The target is an unannotated protein from a freshwater metagenome.

Target sequence: MSEIVNLKHGKLIGIKTSVFTIFNQEKYDPRAIPGAWQEFFAKASGTNLTNTKIFYGASIPSMSMDTPMDYFAGAIVDENTQVPDGFESVEIPEGNYLCHIHVGPITDIAGSYEKTYMEILPSSGKEMRPAPHLEIYNSELNPMDEKYEMTIAVPIL

Starting minibinder: MPYGPILNVFSLHLEEVEGADPDSISPEEREKFERLAKFLGFVEYFRAVEKGEVDDTAENYKKYLEKGREYAEKIKSGELTPKELKKLLKEVMN

A model of the two together, with the target as the first chain:
């Protein structure tokens, strides 16, 4: 299931981590993204950052596959929100996204990334734009469900 | 241009075949090589874009992903061996 959605400009406040891939094997750490989420919820507990049930992962494009990509795990807030100590922020530009909703076990999310980037996006004829790539989570959903849901959002022109 | 989450998926597929003997693979391992072969087209595209050899367009992206599916079909038929695939992967990763 996929659709095109326009998202308004937003401010994401969260935990930033540098993500290396197997292309830089010495620095590759598959725990980087899970670790950022663990730290986010640990530090955000009891703050207004958890007044929402919707949370965002944002992958910031880098210059090449050989250099790290910044990833933010957090929540989108009002522009006037002050960034609490221990957090960082990144701007999410207004624009269109090609969205694919993953439905299935959390262990199958890799397959939804493959389908999104290697099947849905190329079939759409849409071009990617230079903006953060988003993962959209609803914290009310149980990640242990066989029909867990999350959204993969690819920035497009 | 990097697409961190999808590159992590590629990393997982590469790890899945890391211990396999490319000269003697099971049917289950062959399926894993087929999936990995699709990613070769994806990686070749973005390497070509990085080097300025190809314009980053929807048409070129689709063309390279079709090439990736062709790699996978060649693995399935035996026309491309796992050893040859690993060689191509090493070339594109450098």
């Amino acid at each position: 299931m996929s659709e095109i959605v326009n998202l308004k400009h937003g401010k994401l406040i969260g935990i930033k981590t540098s993500v290396f891939t197997i292309f830089n094997q010495e620095k590759y750490d598959p725990r980087a993204i899970p670790g950022a989420w663990q730290e986010f919820f640990a530090k955000a507990s009891g703050t207004n950052l958890t007044n929402t049930k919707i949370f965002y992962g944002a992958s910031i494009p880098s210059m090449s596959m050989d250099t790290p990509m910044d990833y933010f795990a957090g929540a989108i807030v009002d522009e006037n929100t002050q960034v609490p100590d221990g957090f960082e922020s990144v701007e999410i530009p207004e624009g269109n996204y090609l969205c694919h909703i993953h439905v299935g076990p959390i262990t199958d999310i890799a397959g939804s990334y493959e389908k999104t980037y290697m099947e849905i996006l190329p079939s759409s004829g849409k071009e990617m734009r230079p903006a953060p790539h988003l993962e959209i989570y609803n914290s009310e959903l149980n990640p242990m469900d066989e029909k867990y849901e999350m959204t993969i959002a690819v920035p497009i022109l | 241009m990097p697409y961190g989450p999808i590159l992590n998926v590629f990393s997982l597929h590469l790890e899945e075949v890391e211990g396999a003997d490319p000269d003697s693979i099971s049917p289950e391992e062959r399926e894993k090589f087929e999936r990995l072969a699709k990613f070769l087209g994806f990686v070749e595209y973005f390497r070509a874009v990085e080097k300025g050899e190809v314009d980053d367009t929807a048409e070129n992206y689709k063309k390279y992903l079709e090439k990736g599916r062709e790699y996978a079909e060649k693995i399935k038929s035996g026309e491309l061996t796992p050893k040859e695939l690993k060689k191509l992967l090493k070339e594109v990763m450098n």

All structures and binding effects described here were computed, and none were measured.

One would expect the S11N/A58G variant to bind more weakly than the starting design. In binder helix 1, Asn11 kept serine's hydrogen bond to the backbone of target Ile22 and added contact with target Thr21 and Tyr28. In helix 3, Gly58 kept a backbone hydrogen bond to target Glu127 but lost alanine's packing against target Gly125. Glycine may have loosened that helix, though either mutation could have been responsible. Neither was kept.

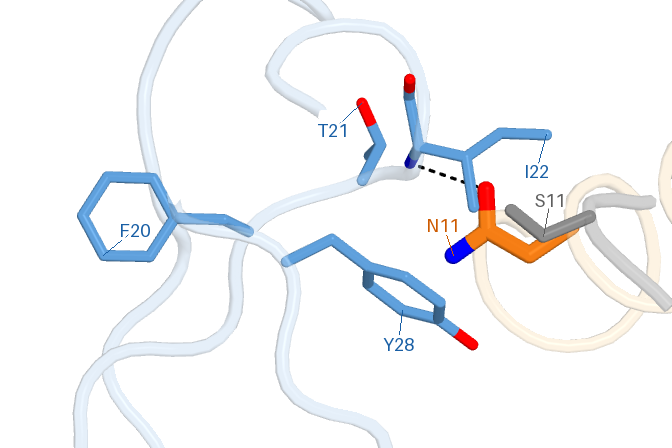
S11N near target Thr21, Ile22 and Tyr28, with the old side chain in gray, the new one in orange and target residues in blue. Only one of the repeated predictions is pictured each time, with dashes for its possible hydrogen bonds; the text follows the consensus of the predictions, so the two can differ.

I6L/H13R was evaluated next, and the prediction was favorable. Both positions lie in helix 1. Ile6 had rested against target Tyr113 and Tyr117, whereas Leu6 reached target Glu114, Tyr117 and Met118. Arg13 turned histidine's hydrogen bond with target Glu114 into a salt bridge. A better hydrophobic fit and the charge pairing could each have helped, and this variant became the running best.

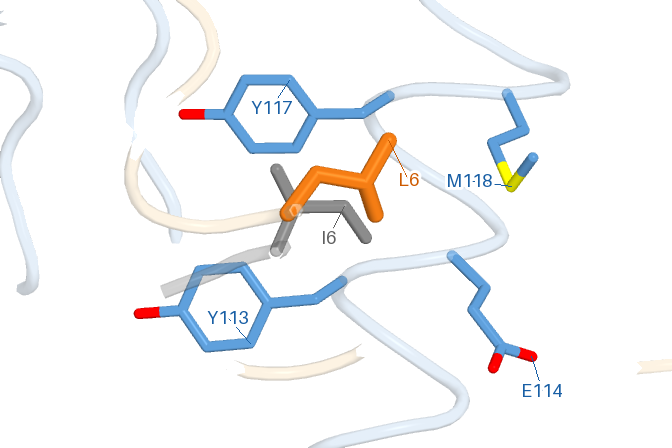
I6L among target Tyr113, Glu114, Tyr117 and Met118.

Predicted affinity after T57E/A58E was reduced, so the pair was dropped. Binder Thr57, in a loop, had only grazed target Glu127, and Glu57 found no lasting partner. Glu58 lost alanine's packing and backbone hydrogen bond with that same glutamate and merely brushed the target residues nearby. Putting acidic side chains beside an acidic target residue probably discouraged a close approach.

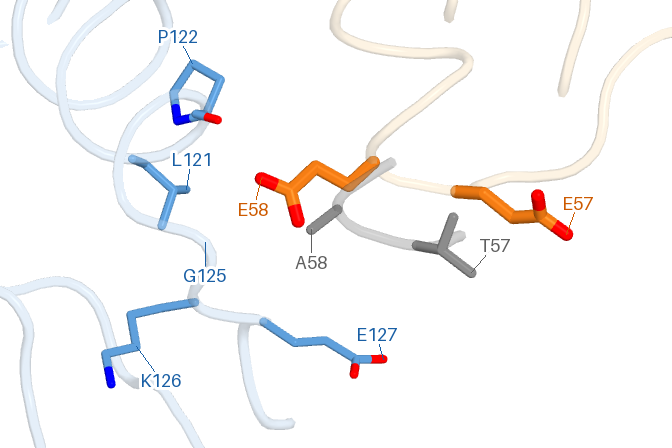
T57E and A58E beside target Pro122, Gly125, Lys126 and Glu127.

The L6A/L14Q form was predicted to grip the target far less tightly than the running best. Ala6 still touched target Tyr117 but no longer reached Glu114 or Met118. Further along helix 1, Gln14 preserved leucine's contact with target Ile22 and added Gln25. Lost hydrophobic bulk at position 6 seems the likelier cause, although a polar side chain against target Ile22 may also have cost something. Both were discarded.

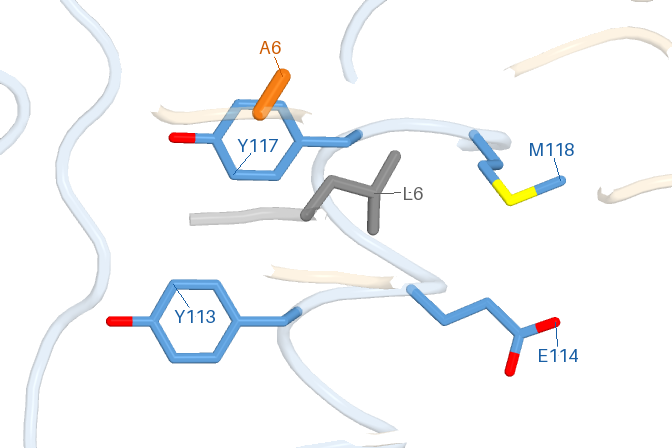
L6A facing target Tyr113, Glu114, Tyr117 and Met118.

E15Q/A58E would be expected to bind more weakly than the running best, which stayed in place. Gln15, in helix 1, packed against and hydrogen-bonded to target Tyr28 just as glutamate had. Glu58 again gave up the backbone hydrogen bond to target Glu127, and binder Arg47 lost its salt bridge to target Asp66. With position 15 so little changed, suspicion fell on the acid at 58.

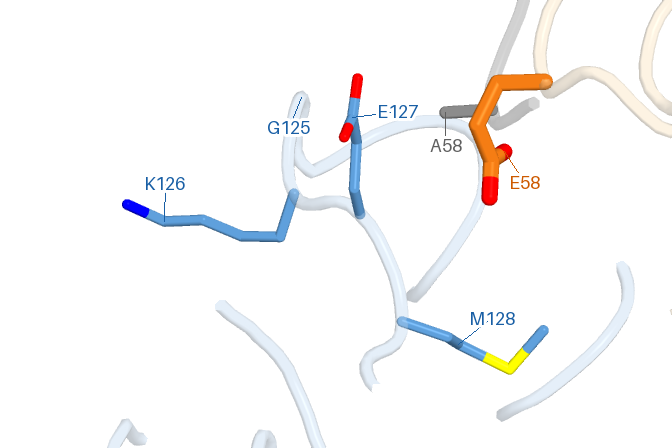
A58E next to target Gly125, Lys126, Glu127 and Met128.

For L6I/E50K, the computed call was unfavorable, and neither mutation was retained. Ile6 held on to target Tyr117 and Met118 but not Glu114. In helix 2, Glu50 had hydrogen-bonded to target Ser64 and the backbone of Met65, while sitting close to the like charge of target Asp66. Lys50 removed both the repulsion and the hydrogen bonds, leaving packing against target Met65. The result fit a preference for leucine at position 6 without isolating it.

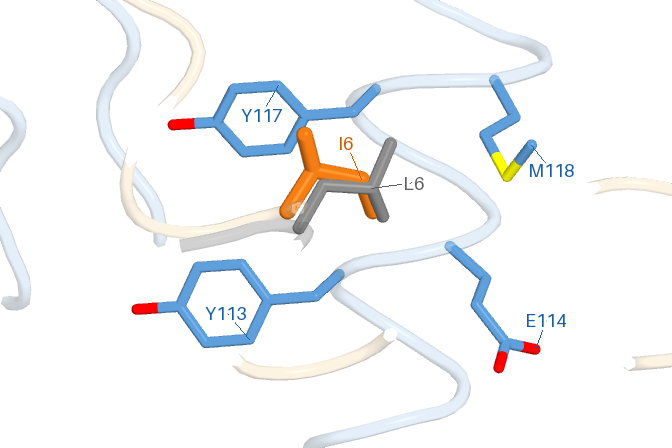
L6I shown with target Tyr113, Glu114, Tyr117 and Met118.

Modelled affinity after R35E/Y61E was sharply reduced, and the variant was set aside. Tyr61, in helix 3, had lain against target Tyr117 and hydrogen-bonded to its backbone, whereas Glu61 made no stable contact. In helix 2, Arg35 had scarcely met target Glu114, but Glu35 placed a like charge near it. Losing an aromatic anchor and adding repulsion plausibly compounded each other.

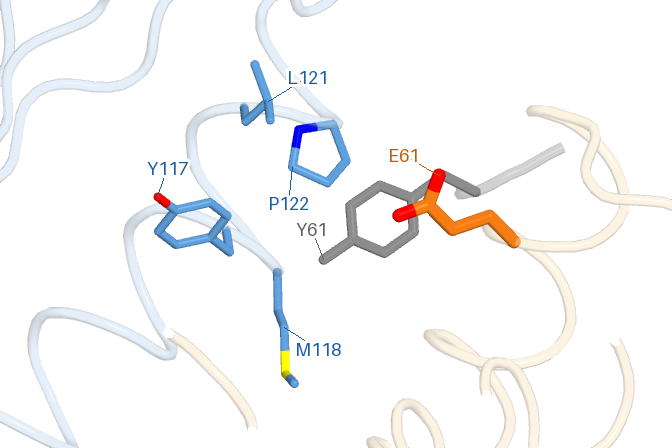
Y61E opposite target Tyr117, Met118, Leu121 and Pro122.

The F46M/K62R form was computed to hold the target about as tightly as the running best. Met46 in helix 2 leaned on target Met65 as phenylalanine had, and Arg62 in helix 3 took over lysine's contact with target Pro122. Each swap preserved the side chain's general character and its partner, which may explain the tie. The running best did not change.

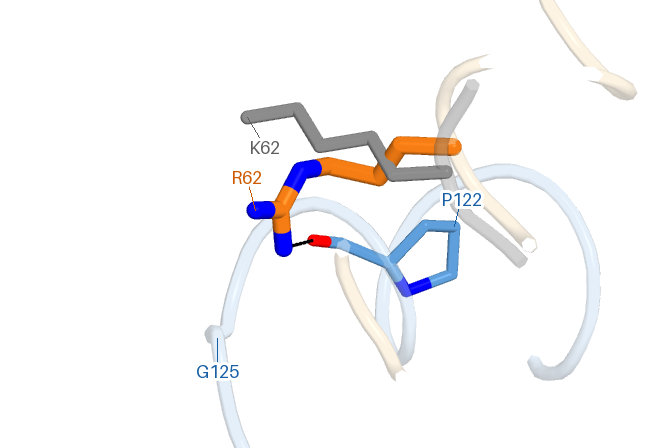
K62R alongside target Pro122 and Gly125.

One would expect E15Y/V43N to bind about as well as the running best, and it was not adopted. Tyr15 lost glutamate's hydrogen bond and packing with target Tyr28. In helix 2, Val43 had touched target Phe23 and Met65, while Asn43 kept only the methionine. These losses do not explain a neutral result, unless those contacts contributed little to begin with.

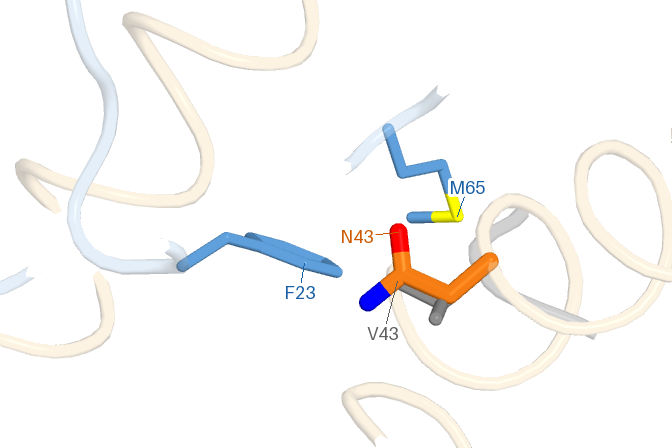
V43N near target Phe23 and Met65.

P2R/E50R was assessed for its effect on binding, and the prediction was neutral. In the binder's N-terminal loop, Arg2 reproduced proline's contact with target Met128 and its backbone hydrogen bond to target His133. Arg50 touched target Met65 but lacked glutamate's hydrogen bonds to that loop. Relief of the repulsion from target Asp66 may have offset the loss. Neither mutation went forward.

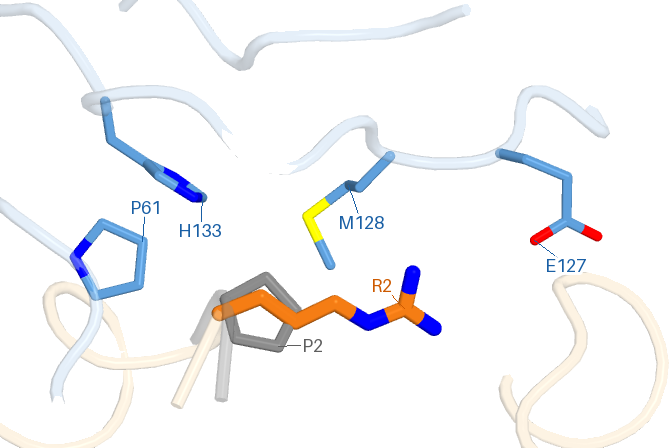
P2R with target Pro61, Glu127, Met128 and His133.

Predicted affinity after S11W/D56R fell steeply, so both were rejected. Trp11 contacted target Ile22, Gln25 and Tyr28 but lost serine's hydrogen bond to the Ile22 backbone, and binder Glu15 came away from target Tyr28. Binder loop residue Asp56 had only skimmed target Glu127, and Arg56 had no consistent partner. The likeliest reading is that tryptophan was too bulky for a site suited to a small hydrogen-bond donor.

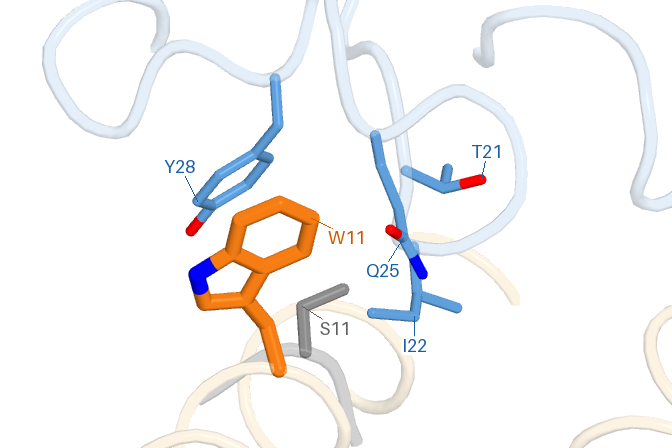
S11W against target Thr21, Ile22, Gln25 and Tyr28.

The V9I/R13K form was predicted to grip much less tightly and was not kept. Val9, in helix 1, had nestled among target Ala110, Tyr113 and Glu114, but Ile9 touched only Tyr113. Lys13 still formed the salt bridge to target Glu114. The binder also shifted on the target, and its Leu6 lost target Met118. An extra methyl group in a snug site might have displaced the helix, though lysine's shorter reach could also have mattered.

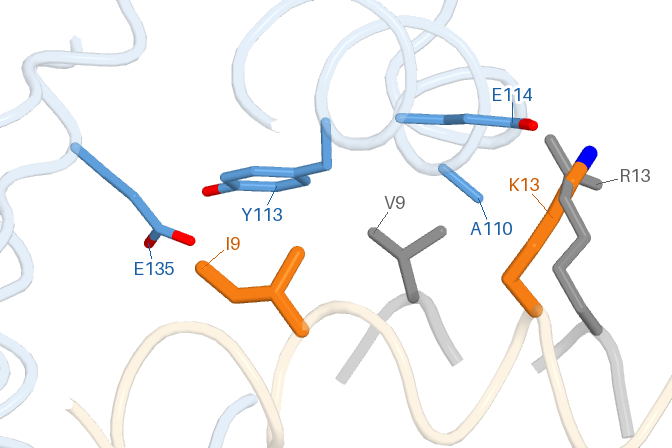
V9I and R13K near target Ala110, Tyr113 and Glu114, with the old binder superimposed on the new pose.

K38R/T57N would be expected to bind about as tightly as the running best, which it did not replace. Lys38 in helix 2 had made glancing contact with target Met118, and Arg38 formed a salt bridge with target Glu119. Asn57, like threonine, hardly engaged target Glu127. The new charge pair brought no evident benefit, perhaps because water competes well for salt bridges at an interface's edge.

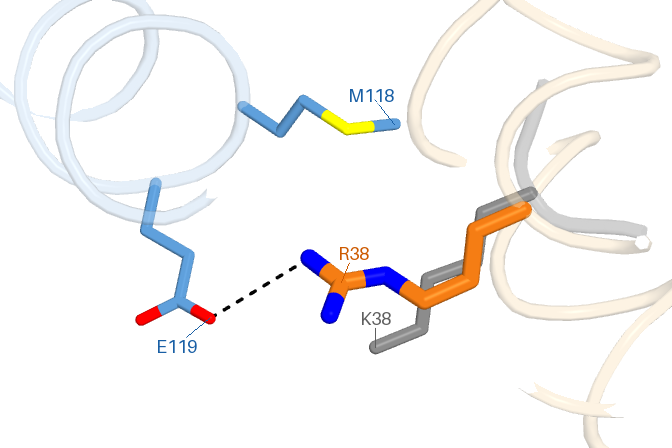
K38R beside target Met118 and Glu119.

The computed call on F39P/F42K was strongly unfavorable, and the pair was discarded. In helix 2, Phe39 had packed against target Glu114 and Met118, while Phe42 lightly touched that methionine. The variant could not be placed reliably on the target, so its contacts are unknown. A proline within a helix and a charge replacing an aromatic ring could both have disturbed the binder's own fold.

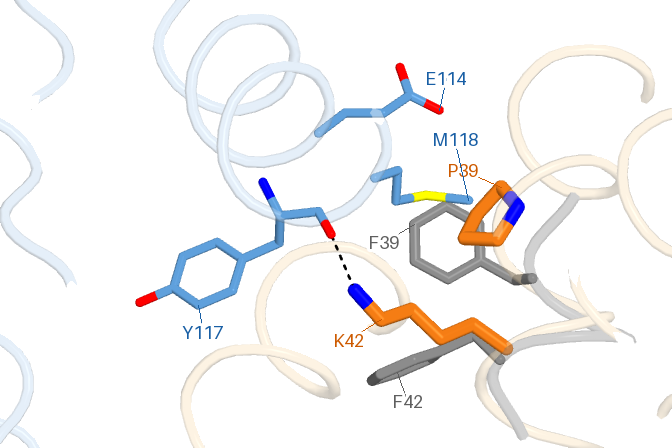
F39P and F42K with target Glu114, Tyr117 and Met118.

Expected affinity after R47K/E50D was essentially unchanged, as was the running best. In helix 2, Lys47 stayed against target Met65 but lost arginine's contact with target Phe23 and its salt bridge to Asp66. Asp50 also touched target Met65, without glutamate's hydrogen bonds to that loop. The polar contacts here appeared dispensable, although new packing between binder Phe46 and target Phe23 may have compensated.

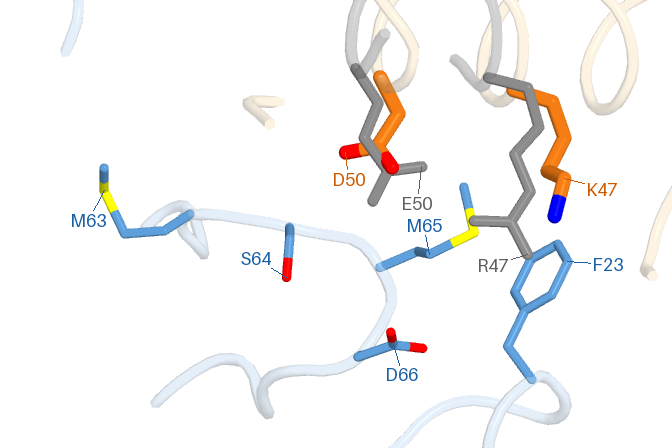
R47K and E50D by target Phe23, Ser64, Met65 and Asp66.

The F46M/A58S form was predicted to grip the target more tightly, and it became the running best. Met46 kept phenylalanine's contact with target Met65, and Ser58 kept the backbone hydrogen bond to target Glu127 without alanine's packing there. Elsewhere, binder Met1, Pro5 and Tyr61 gained contact with target Met65, Met69 and Pro122, respectively, while binder Arg47 lost its salt bridge. The earlier tie for F46M/K62R hints that serine mattered, but it was never tried alone, and the local contacts do not explain the gain.

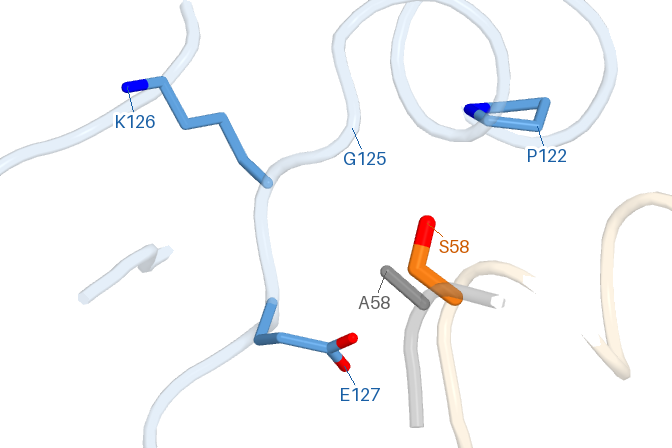
A58S near target Pro122, Gly125, Lys126 and Glu127.

One would expect L7P/L65A to bind far more weakly than the new running best. Leu7 in helix 1 had packed against target Thr21, Phe23 and Met65, and Pro7 held none of them. In helix 3, Ala65 retained leucine's contact with target Pro122 but lost Met118. The binder shifted, and its Met1 lost a backbone hydrogen bond to target Ser62. Proline probably distorted helix 1, on top of the hydrophobic surface removed at both sites. Neither mutation was kept.

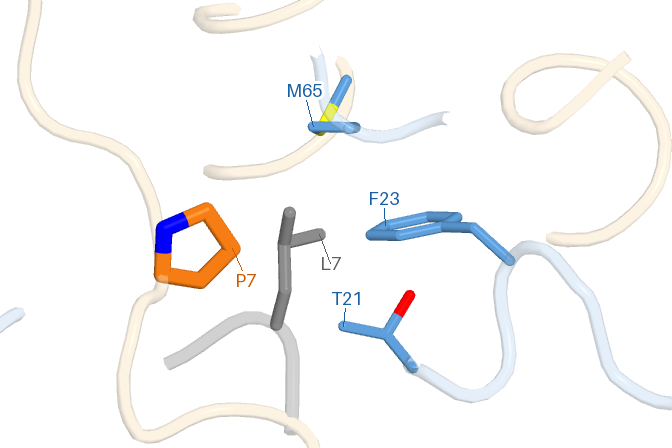
L7P facing target Thr21, Phe23 and Met65.

When P5L/S11I was evaluated, the prediction was strongly unfavorable, and the running best stood. In helix 1, Leu5 kept proline's contacts with target Tyr113, Tyr117 and His133 but traded target Met69 for Ser59. Ile11 still touched target Ile22 and Tyr28, yet had no hydroxyl to donate serine's hydrogen bond. Binder Met1 also let go of target Ser62, Ser64 and Met65. Either the missing hydrogen bond or a disturbed N-terminus could account for the drop.

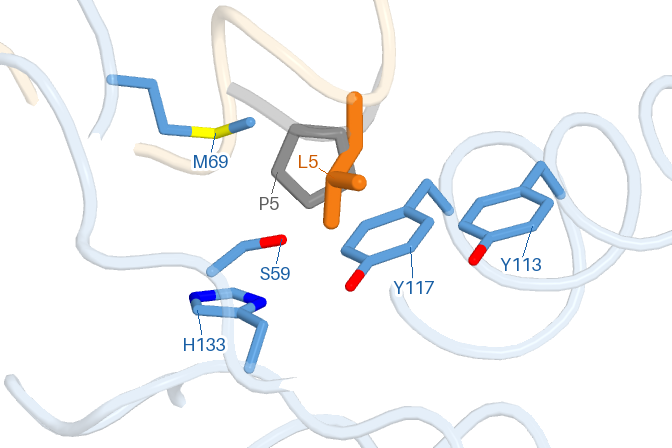
P5L among target Ser59, Met69, Tyr113, Tyr117 and His133.

The best design overall carried I6L, H13R, F46M and A58S, and it was predicted to bind far better than the starting design, with a confidently modelled interface.

Final sequence: MPYGPLLNVFSLRLEEVEGADPDSISPEEREKFERLAKFLGFVEYMRAVEKGEVDDTSENYKKYLEKGREYAEKIKSGELTPKELKKLLKEVMN

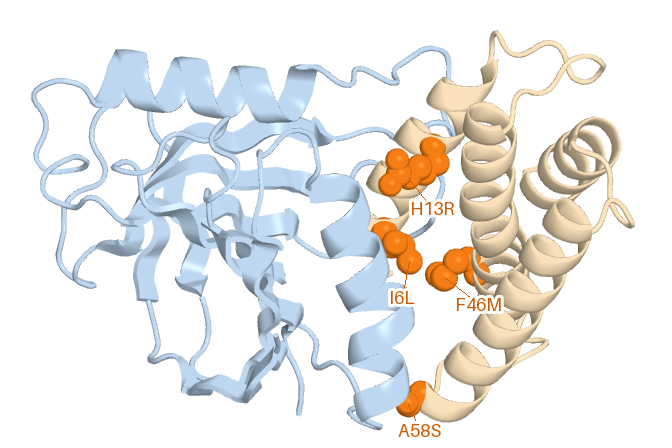
The final complex, with the target in pale blue, the binder in pale orange and the I6L, H13R, F46M and A58S side chains as orange spheres.

For this target, the predictions favored a closely fitted, largely hydrophobic helix 1, with the caveat that mutations always came in pairs, so single-position preferences are inferred. Binder Pro5, Leu6 and Val9 covered the target helix bearing Tyr113, Tyr117 and Met118, while binder Leu7 met target Phe23 and Met65. The favored polar residues were a small serine at 11, bonding to the backbone of target Ile22, and arginine at 13, pairing with target Glu114. Around that helix, the better designs had aromatic residues at 39 and 61, leucine at 65, a hydrophobic residue such as methionine at 46, and serine or alanine at 58, with its backbone bonded to target Glu127.

Binder positions 2, 15, 38, 43, 47, 50, 57 and 62 each accepted a substitution with little predicted effect. The predictions argued against new prolines within helices, larger side chains at 5, 9 or 11, trimming the interface leucines to alanine, glycine at 58, and new acidic residues near target Glu114 or Glu127.